Side-chain swaps in a minibinder against a bacterial PilZ domain-containing protein

A glutamate on a target strand marked the site on this bacterial PilZ domain-containing protein, an acidic residue in a surface that also held a cluster of arginines and several hydrophobic loop residues.

Target sequence: MKLRIRGDSIRLRLTQGEVAALAEGGIVEESTGFGDARFSYAITFGGVSLAAKLAGARIEVSVPADVGRAWAVGDTVGIEGVQPAGEGRTLRILVEKDFACLTTRPHEDDADAFPNPNTTC

Starting minibinder, 63 residues: SQMMAELEQAKKNYGMLEQQILDYLEDNAGTISPEAEAQAIKNLPELPKSYLRKLEEIRRKHQ

A model of the two together, with the target as the first chain:
Amino acid sequence: MKLRIRGDSIRLRLTQGEVAALAEGGIVEESTGFGDARFSYAITFGGVSLAAKLAGARIEVSVPADVGRAWAVGDTVGIEGVQPAGEGRTLRILVEKDFACLTTRPHEDDADAFPNPNTTC
Amino acid sequence: SQMMAELEQAKKNYGMLEQQILDYLEDNAGTISPEAEAQAIKNLPELPKSYLRKLEEIRRKHQ
Repeated sequence: MKLRIRGDSIRLRLTQGEVAALAEGGIVEESTGFGDARFSYAITFGGVSLAAKLAGARIEVSVPADVGRAWAVGDTVGIEGVQPAGEGRTLRILVEKDFACLTTRPHEDDADAFPNPNTTC
Repeated sequence: SQMMAELEQAKKNYGMLEQQILDYLEDNAGTISPEAEAQAIKNLPELPKSYLRKLEEIRRKHQ
């Protein structure tokens, strides 16, 4: 699972296997070790809205189960949410399928990425 | 209407796919082969063509 943060914008990109695990009621998570601490981020299907929270060194993203399952089996690339970021700012949250054939990366396994919707990929 | 909802979703899908190519090019600048970079750049103009075909399919489906 890929995480991208740019200001008050959080984006998660999931492979086919990761989306399937969520649809089966699982959790998808990644962590990065810094030696003395670990940073982590996770996504689950649950809660009442598409939302993100920061709990210590962990980002937790939730997607309502009905919205998430419809996204998982449909042709929708991604789903979006917004929430207050404090001080009149808005946090934008994007949860997307990660598509193969858009890119080739020598250090990543693209075999589990979603098929490119273009026929010419 | 159902047609309008499908048109809006197609627009969002196109925008997300385009952003995935742009993010790839930004993240891997100076670390990818010229061939991989050229293929990613070649994929950019194919997305608008697929998007326009999808719009035509949606309109035809609802006529």

All structures and outcomes described here were predicted by computation, and none was tested by experiment. In the starting design, the binder's first helix ran from the target loop around Val77, past target Glu96, to target Arg4 and Arg6. Each variant was made by swapping binder residues in the best design so far, the incumbent, and was compared with it.

1. For Asn13→Tyr/Asp27→Glu, the prediction was greatly weakened binding relative to the incumbent. Binder Asn13 had hydrogen-bonded to the backbone of target Asp75 and Val77, while binder Asp27, further along the first helix, formed a salt bridge with target Arg4. The variant could not be placed reliably. Glutamate keeps the charge, whereas tyrosine cannot mimic a short amide, so position 13 was the likelier cause, although the swaps were not separated.

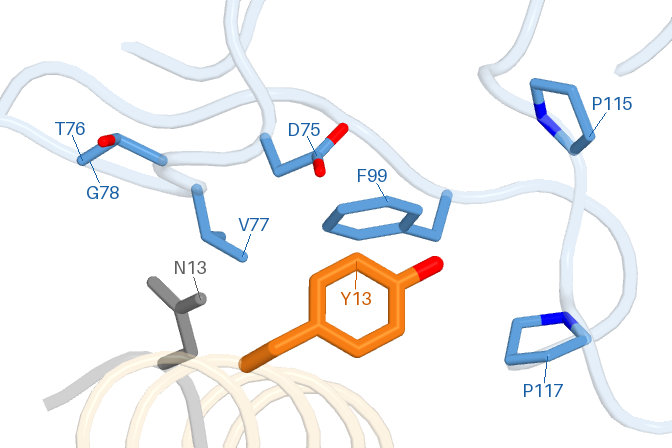
Binder Asn13→Tyr near target Asp75, Thr76, Val77 and Phe99, with the old side chain in gray, the new one in orange and target residues in blue. Dashes in these pictures mark polar contacts in a single prediction; the text follows the consensus of the predictions, so the two can differ.

2. For the binder carrying Gln20→Ala/Glu46→Ala, modelled association was strongly disfavored relative to the incumbent. Binder Gln20, in the first helix, had rested against target Arg13 and hydrogen-bonded to target Glu96 and the backbone of Lys97 and Phe99. Binder Glu46, in the second helix, only grazed the target. No dependable pose emerged, but alanine's methyl group cannot make those hydrogen bonds, which pointed to position 20.

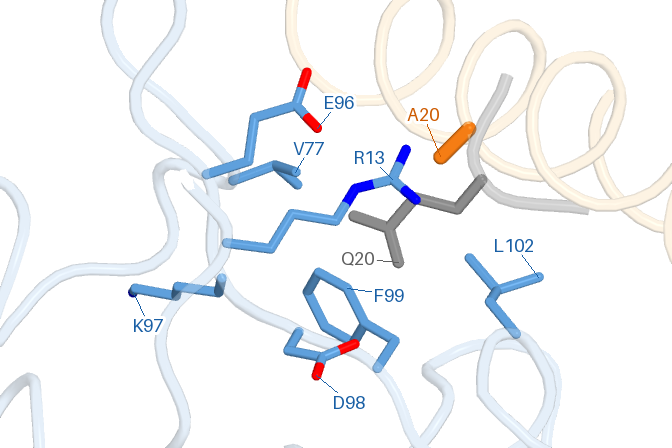
Binder Gln20→Ala beside target Arg13, Glu96, Lys97 and Phe99.

3. Predicted affinity for the Asn13→Ala/Asn28→Met variant went down sharply. Alanine removed the amide that had bonded to the backbone of target Asp75 and Val77, whereas binder Asn28 had no lasting contact to lose. The new binding geometry was uncertain. Loss of the amide at position 13 was the simpler explanation, though a cost from methionine could not be excluded.

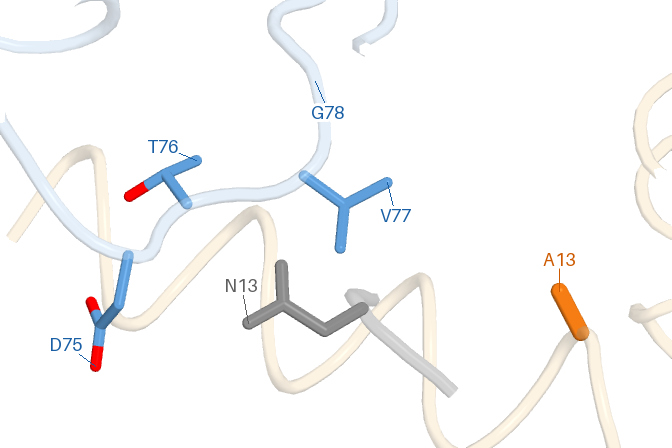
Binder Asn13→Ala, laid onto the earlier design's pose, with target Asp75, Thr76, Val77 and Gly78.

4. Following Ile21→Met/Asp23→Asn, computed affinity decreased against the incumbent. Binder Met21 lay against target Leu102, as isoleucine had. Binder Asp23 had formed salt bridges with target Arg4 and Arg13; the neutral asparagine still touched Arg4 and hydrogen-bonded to target Arg11 and Arg13. Hydrogen bonds were probably a poor exchange for charge pairing in this basic patch, but the more flexible methionine may also have contributed.

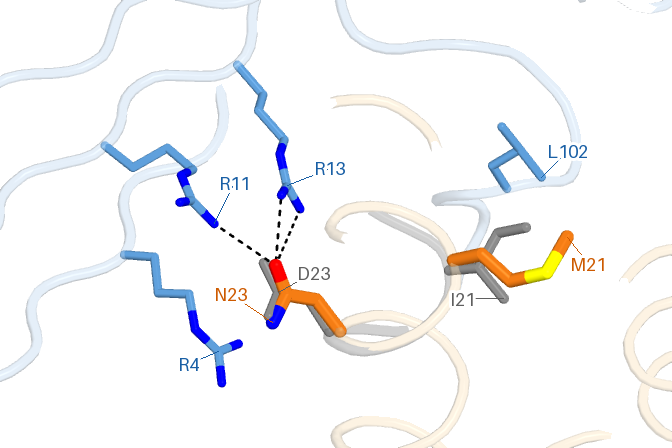
Binder Ile21→Met/Asp23→Asn with target Arg4, Arg11, Arg13 and Leu102.

5. Given Gln20→Lys, predicted binding dropped steeply. The variant had no well-defined position on the target, and this single swap tied the loss to binder position 20. Lysine could in principle pair with target Glu96, but it cannot both donate and accept hydrogen bonds as glutamine's amide does. It would also bring a positive charge close to target Arg13.

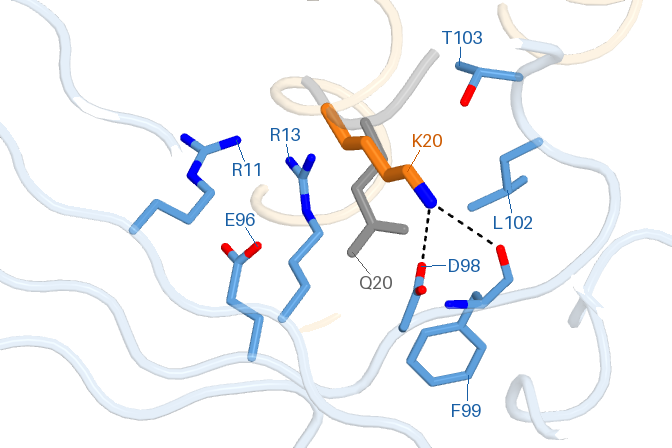
Binder Gln20→Lys among target Arg11, Arg13, Glu96 and Phe99.

6. Leu47→Phe drew a prediction of weakened binding relative to the incumbent. Neither side chain at this position in the binder's second helix made sustained contact with the target, yet the binder shifted on the site. The larger ring may have altered packing within the binder; direct contacts did not explain the result.

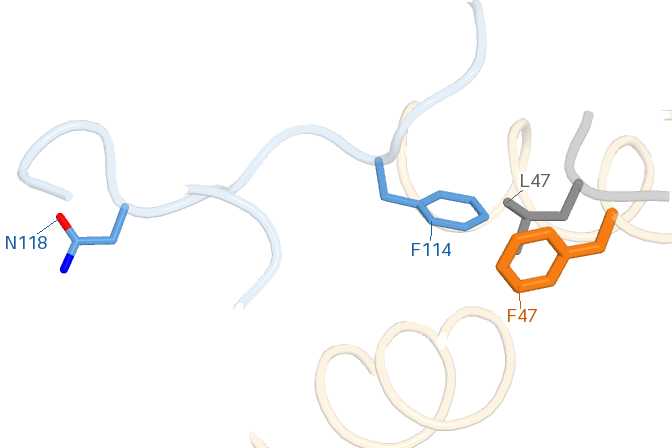
Binder Leu47→Phe with target Phe114 and Asn118.

7. With Gln20→Arg/Ser50→Ala, association was predicted to be less favorable than for the incumbent. Binder Ser50, in the second helix, had only brushed target Asn118, so the loss of glutamine's bonds to target Glu96, Lys97 and Phe99 seemed more important. Arginine is rich in hydrogen-bond donors, but its length and charge may fit poorly beside target Arg13. The modelled complex was too uncertain to confirm this.

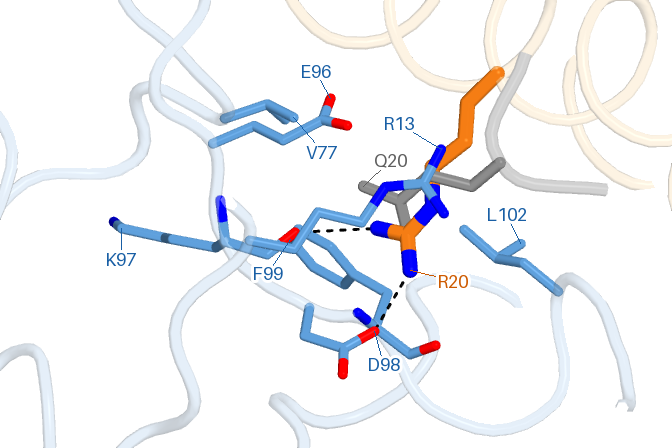
Binder Gln20→Arg near target Arg13, Glu96, Lys97 and Phe99.

8. Predicted affinity for the Asn13→Thr variant went down. Threonine preserved the packing against target Val77 but lost the hydrogen bonds to the backbone of Asp75 and Val77. Being small and polar was apparently not enough at binder position 13, where the longer reach of asparagine's amide seemed necessary to engage the loop.

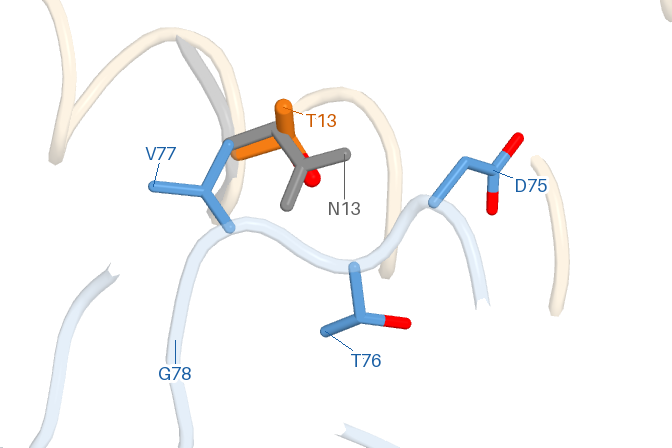
Binder Asn13→Thr beside target Asp75, Thr76, Val77 and Gly78.

9. After Glu26→Trp, modelled affinity decreased with the incumbent as reference. Binder Glu26, late in the first helix, had formed salt bridges with target Arg4 and Arg6. Tryptophan can stack on arginine, but here it found no stable contact. Elsewhere, binder Asp23 lost its packing against target Arg13, and binder Asn13 gained packing against target Thr76. The missing charge pairs most plausibly accounted for the decline.

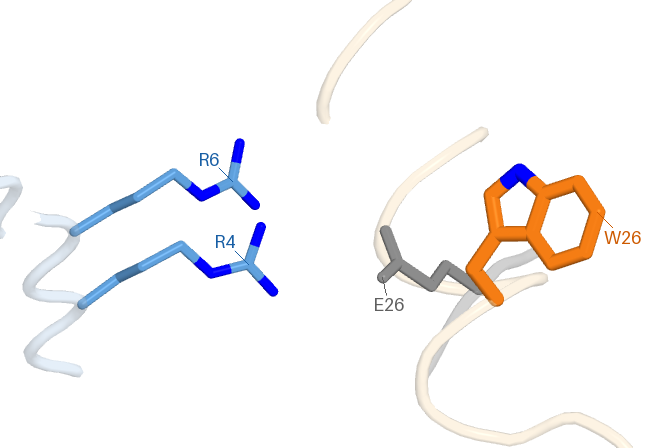
Binder Glu26→Trp with target Arg4 and Arg6.

10. Given Lys12→His/Gln20→Val, computed binding dropped heavily. Binder Lys12 had made only marginal contact with target Glu80. Valine at binder position 20 is short, branched and nonpolar, and offers no side-chain hydrogen bonds to target Glu96 or the adjoining backbone. This was probably the larger cost, although the swaps came together and yielded no trustworthy pose.

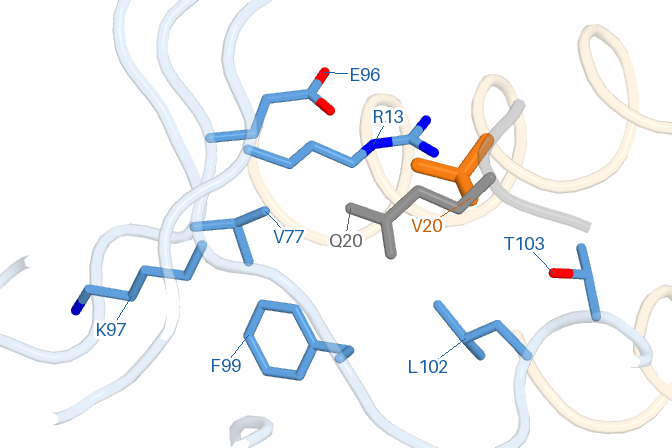
Binder Gln20→Val among target Arg13, Glu96, Lys97 and Phe99.

11. For Met16→Phe/Gln39→Glu, the prediction was improved binding relative to the incumbent. Binder Met16, in the first helix, had lain against target Val77, Gly78 and Glu96. Phenylalanine kept these contacts and also reached target Ile79 and Leu94, suggesting that a broad, rigid ring covered this hydrophobic strand surface more fully. Binder position 39, in the second helix, had no persistent contact before or after. The ring was the likelier source of the gain, but it was not tested alone. Both swaps were carried forward.

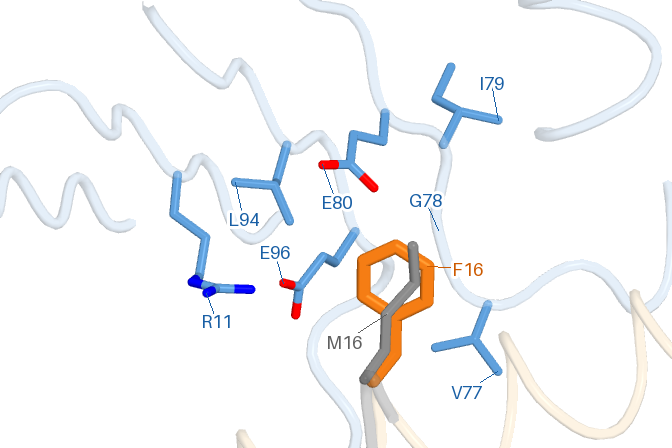
Binder Met16→Phe with target Val77, Gly78, Ile79, Leu94 and Glu96.

12. For the binder carrying Gln20→Asn, modelled association was disfavored relative to the new incumbent. Asparagine still touched target Arg13, but the hydrogen bonds to target Glu96 and the backbone of Lys97 and Phe99 disappeared. Because the swap kept the amide and removed just one methylene group, it suggested that reach mattered here as well as chemistry.

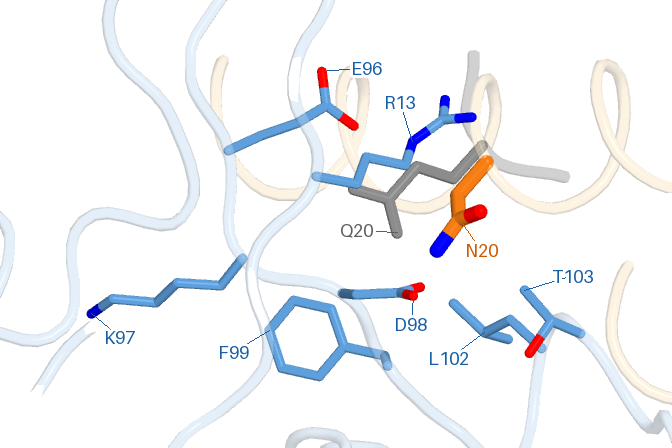
Binder Gln20→Asn beside target Arg13, Glu96, Lys97 and Phe99.

13. Predicted affinity for the Pro45→Lys variant went up. Neither residue at this second-helix position engaged the target consistently, but binder Asp23 gained a salt bridge with target Arg11. Proline constrains the backbone and lacks the amide hydrogen used in helical bonding, so its removal may have let the helix settle differently. Any such effect was indirect and remained an inference. The swap was retained in the incumbent.

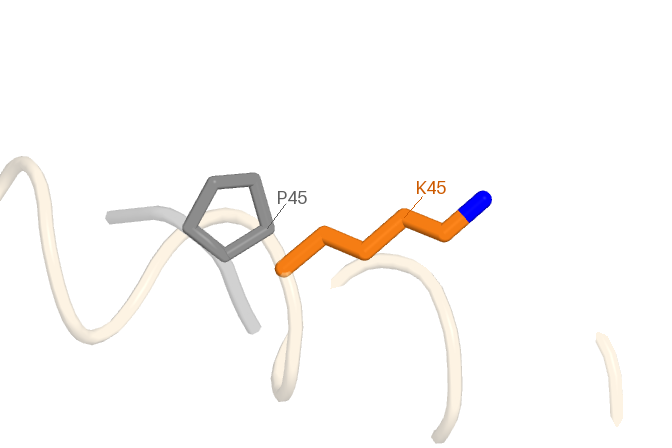
Binder Pro45→Lys, with no target residue near enough to be drawn.

14. Following Leu17→Gly/Asp27→Arg, expected affinity decreased greatly against the incumbent. Binder Leu17 had nestled among target Val77, Phe99, Leu102 and Pro117, and binder Asp27 had paired with target Arg4. Glycine removes that hydrophobic side chain and tends to destabilize helices, while arginine sets like charges face to face. Either could have been damaging, and the variant gave no reliable binding geometry from which to judge.

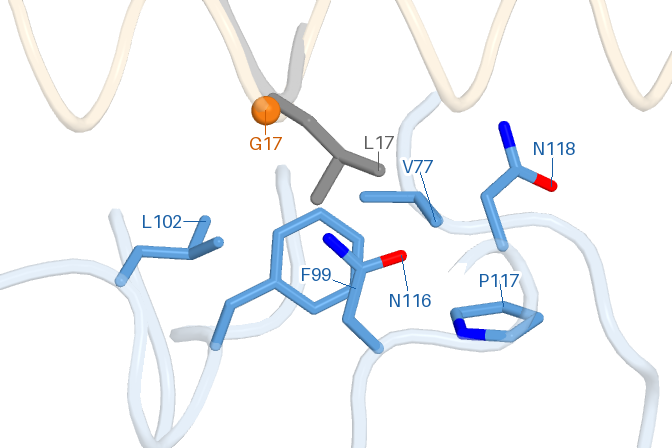
Binder Leu17→Gly among target Val77, Phe99, Leu102 and Pro117.

15. Given Leu17→Trp/Tyr24→Gln, predicted binding dropped. Binder Trp17 kept contact with target Val77, Phe99 and Pro117 but lost Leu102. Binder Tyr24 had rested on target Thr103 and Thr104, whereas glutamine touched target Leu102 and hydrogen-bonded to its backbone. The binder moved, its Ala40 meeting target Leu102 and its Asp23 losing the salt bridge to target Arg11. The bulk of tryptophan, the loss of the tyrosine ring, or both may have driven this rearrangement.

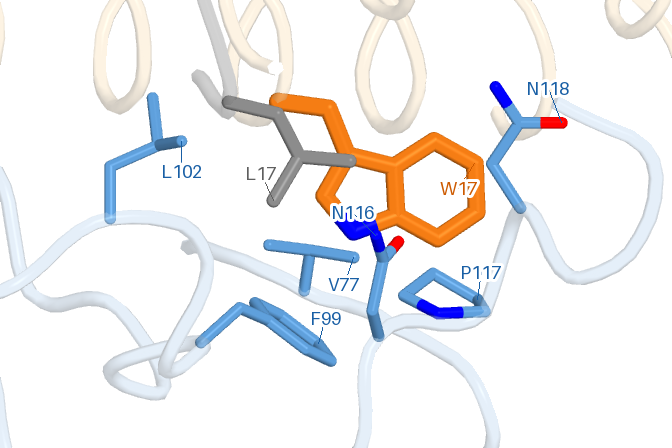
Binder Leu17→Trp with target Val77, Phe99, Leu102 and Pro117.

16. Gln9→Phe drew a prediction of weakened binding relative to the incumbent. Binder Gln9, early in the first helix, had both touched and hydrogen-bonded to target Thr76. Phenylalanine lay against target Asp75 and Thr76 without that bond. This polar stretch of loop probably offered a hydrophobic ring little in return.

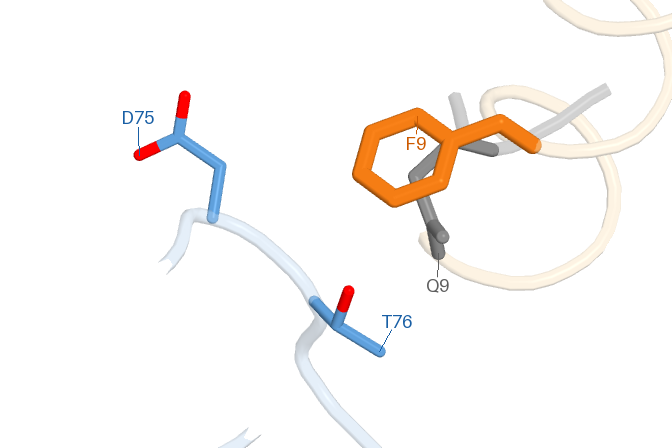
Binder Gln9→Phe beside target Asp75 and Thr76.

17. For the binder carrying Glu18→Arg/Pro48→Tyr, computed association was favored over the incumbent. Neither binder position 18, in the first helix, nor 48, in the second, held a lasting target contact before or after. Binder Gln9 lost its packing against target Thr76, and binder Asp23 lost its salt bridge with target Arg11, so the contacts did not explain the gain. Replacing another helical proline may have helped the fold, but this was not separated from the charge reversal. Both swaps were kept.

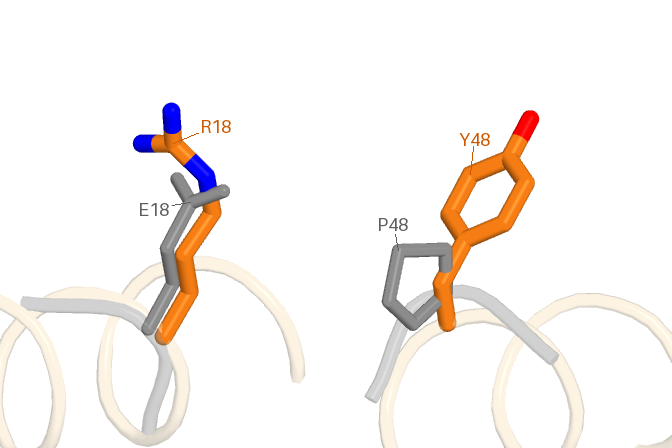
Binder Glu18→Arg/Pro48→Tyr, with no target residue close enough to appear.

The best design overall was variant 17, which combined Met16→Phe/Glu18→Arg/Gln39→Glu/Pro45→Lys/Pro48→Tyr. It was predicted to bind far better than the starting design, and its interface was modelled with confidence.

Final sequence: SQMMAELEQAKKNYGFLRQQILDYLEDNAGTISPEAEAEAIKNLKELYKSYLRKLEEIRRKHQ

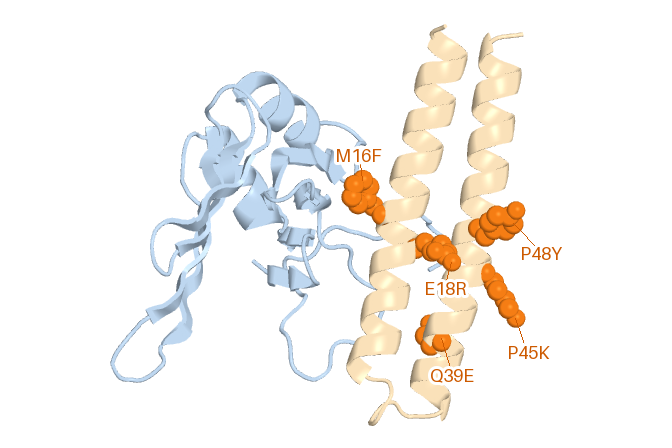
The whole final complex, with the target in pale blue, the binder in pale orange and the side chains that differ from the start as orange spheres.

Taken together, the predictions favored a first helix that presented amides of the proper length to the target's polar groups. Binder Gln20 bonded to target Glu96 and the backbone of Lys97 and Phe99, and binder Asn13 to the backbone of target Asp75 and Val77. Every variant that replaced either fared worse. Binder Gln9, bonded to target Thr76, was likewise preferred to an aromatic ring.

Around these amides, the favored design placed phenylalanine at binder position 16, over target Val77, Ile79 and Leu94, and leucine at 17, against target Val77 and Phe99. Binder Ile21 covered target Leu102, binder Tyr24 lay along target Thr103 and Thr104, and binder Asn43, never varied, bonded to the backbone of that loop. Acidic side chains at binder positions 23, 26 and 27 met the cluster of target Arg4, Arg6 and Arg13. Among these packing and acidic positions, only 26 was changed alone, so the other preferences were less certain.

The predictions argued against shortening Asn13 or Gln20, putting a positive charge at position 20, removing acids that faced the arginines, or making position 17 much smaller or larger. Away from the interface, they favored the variants that replaced second-helix prolines and disfavored phenylalanine at binder position 47.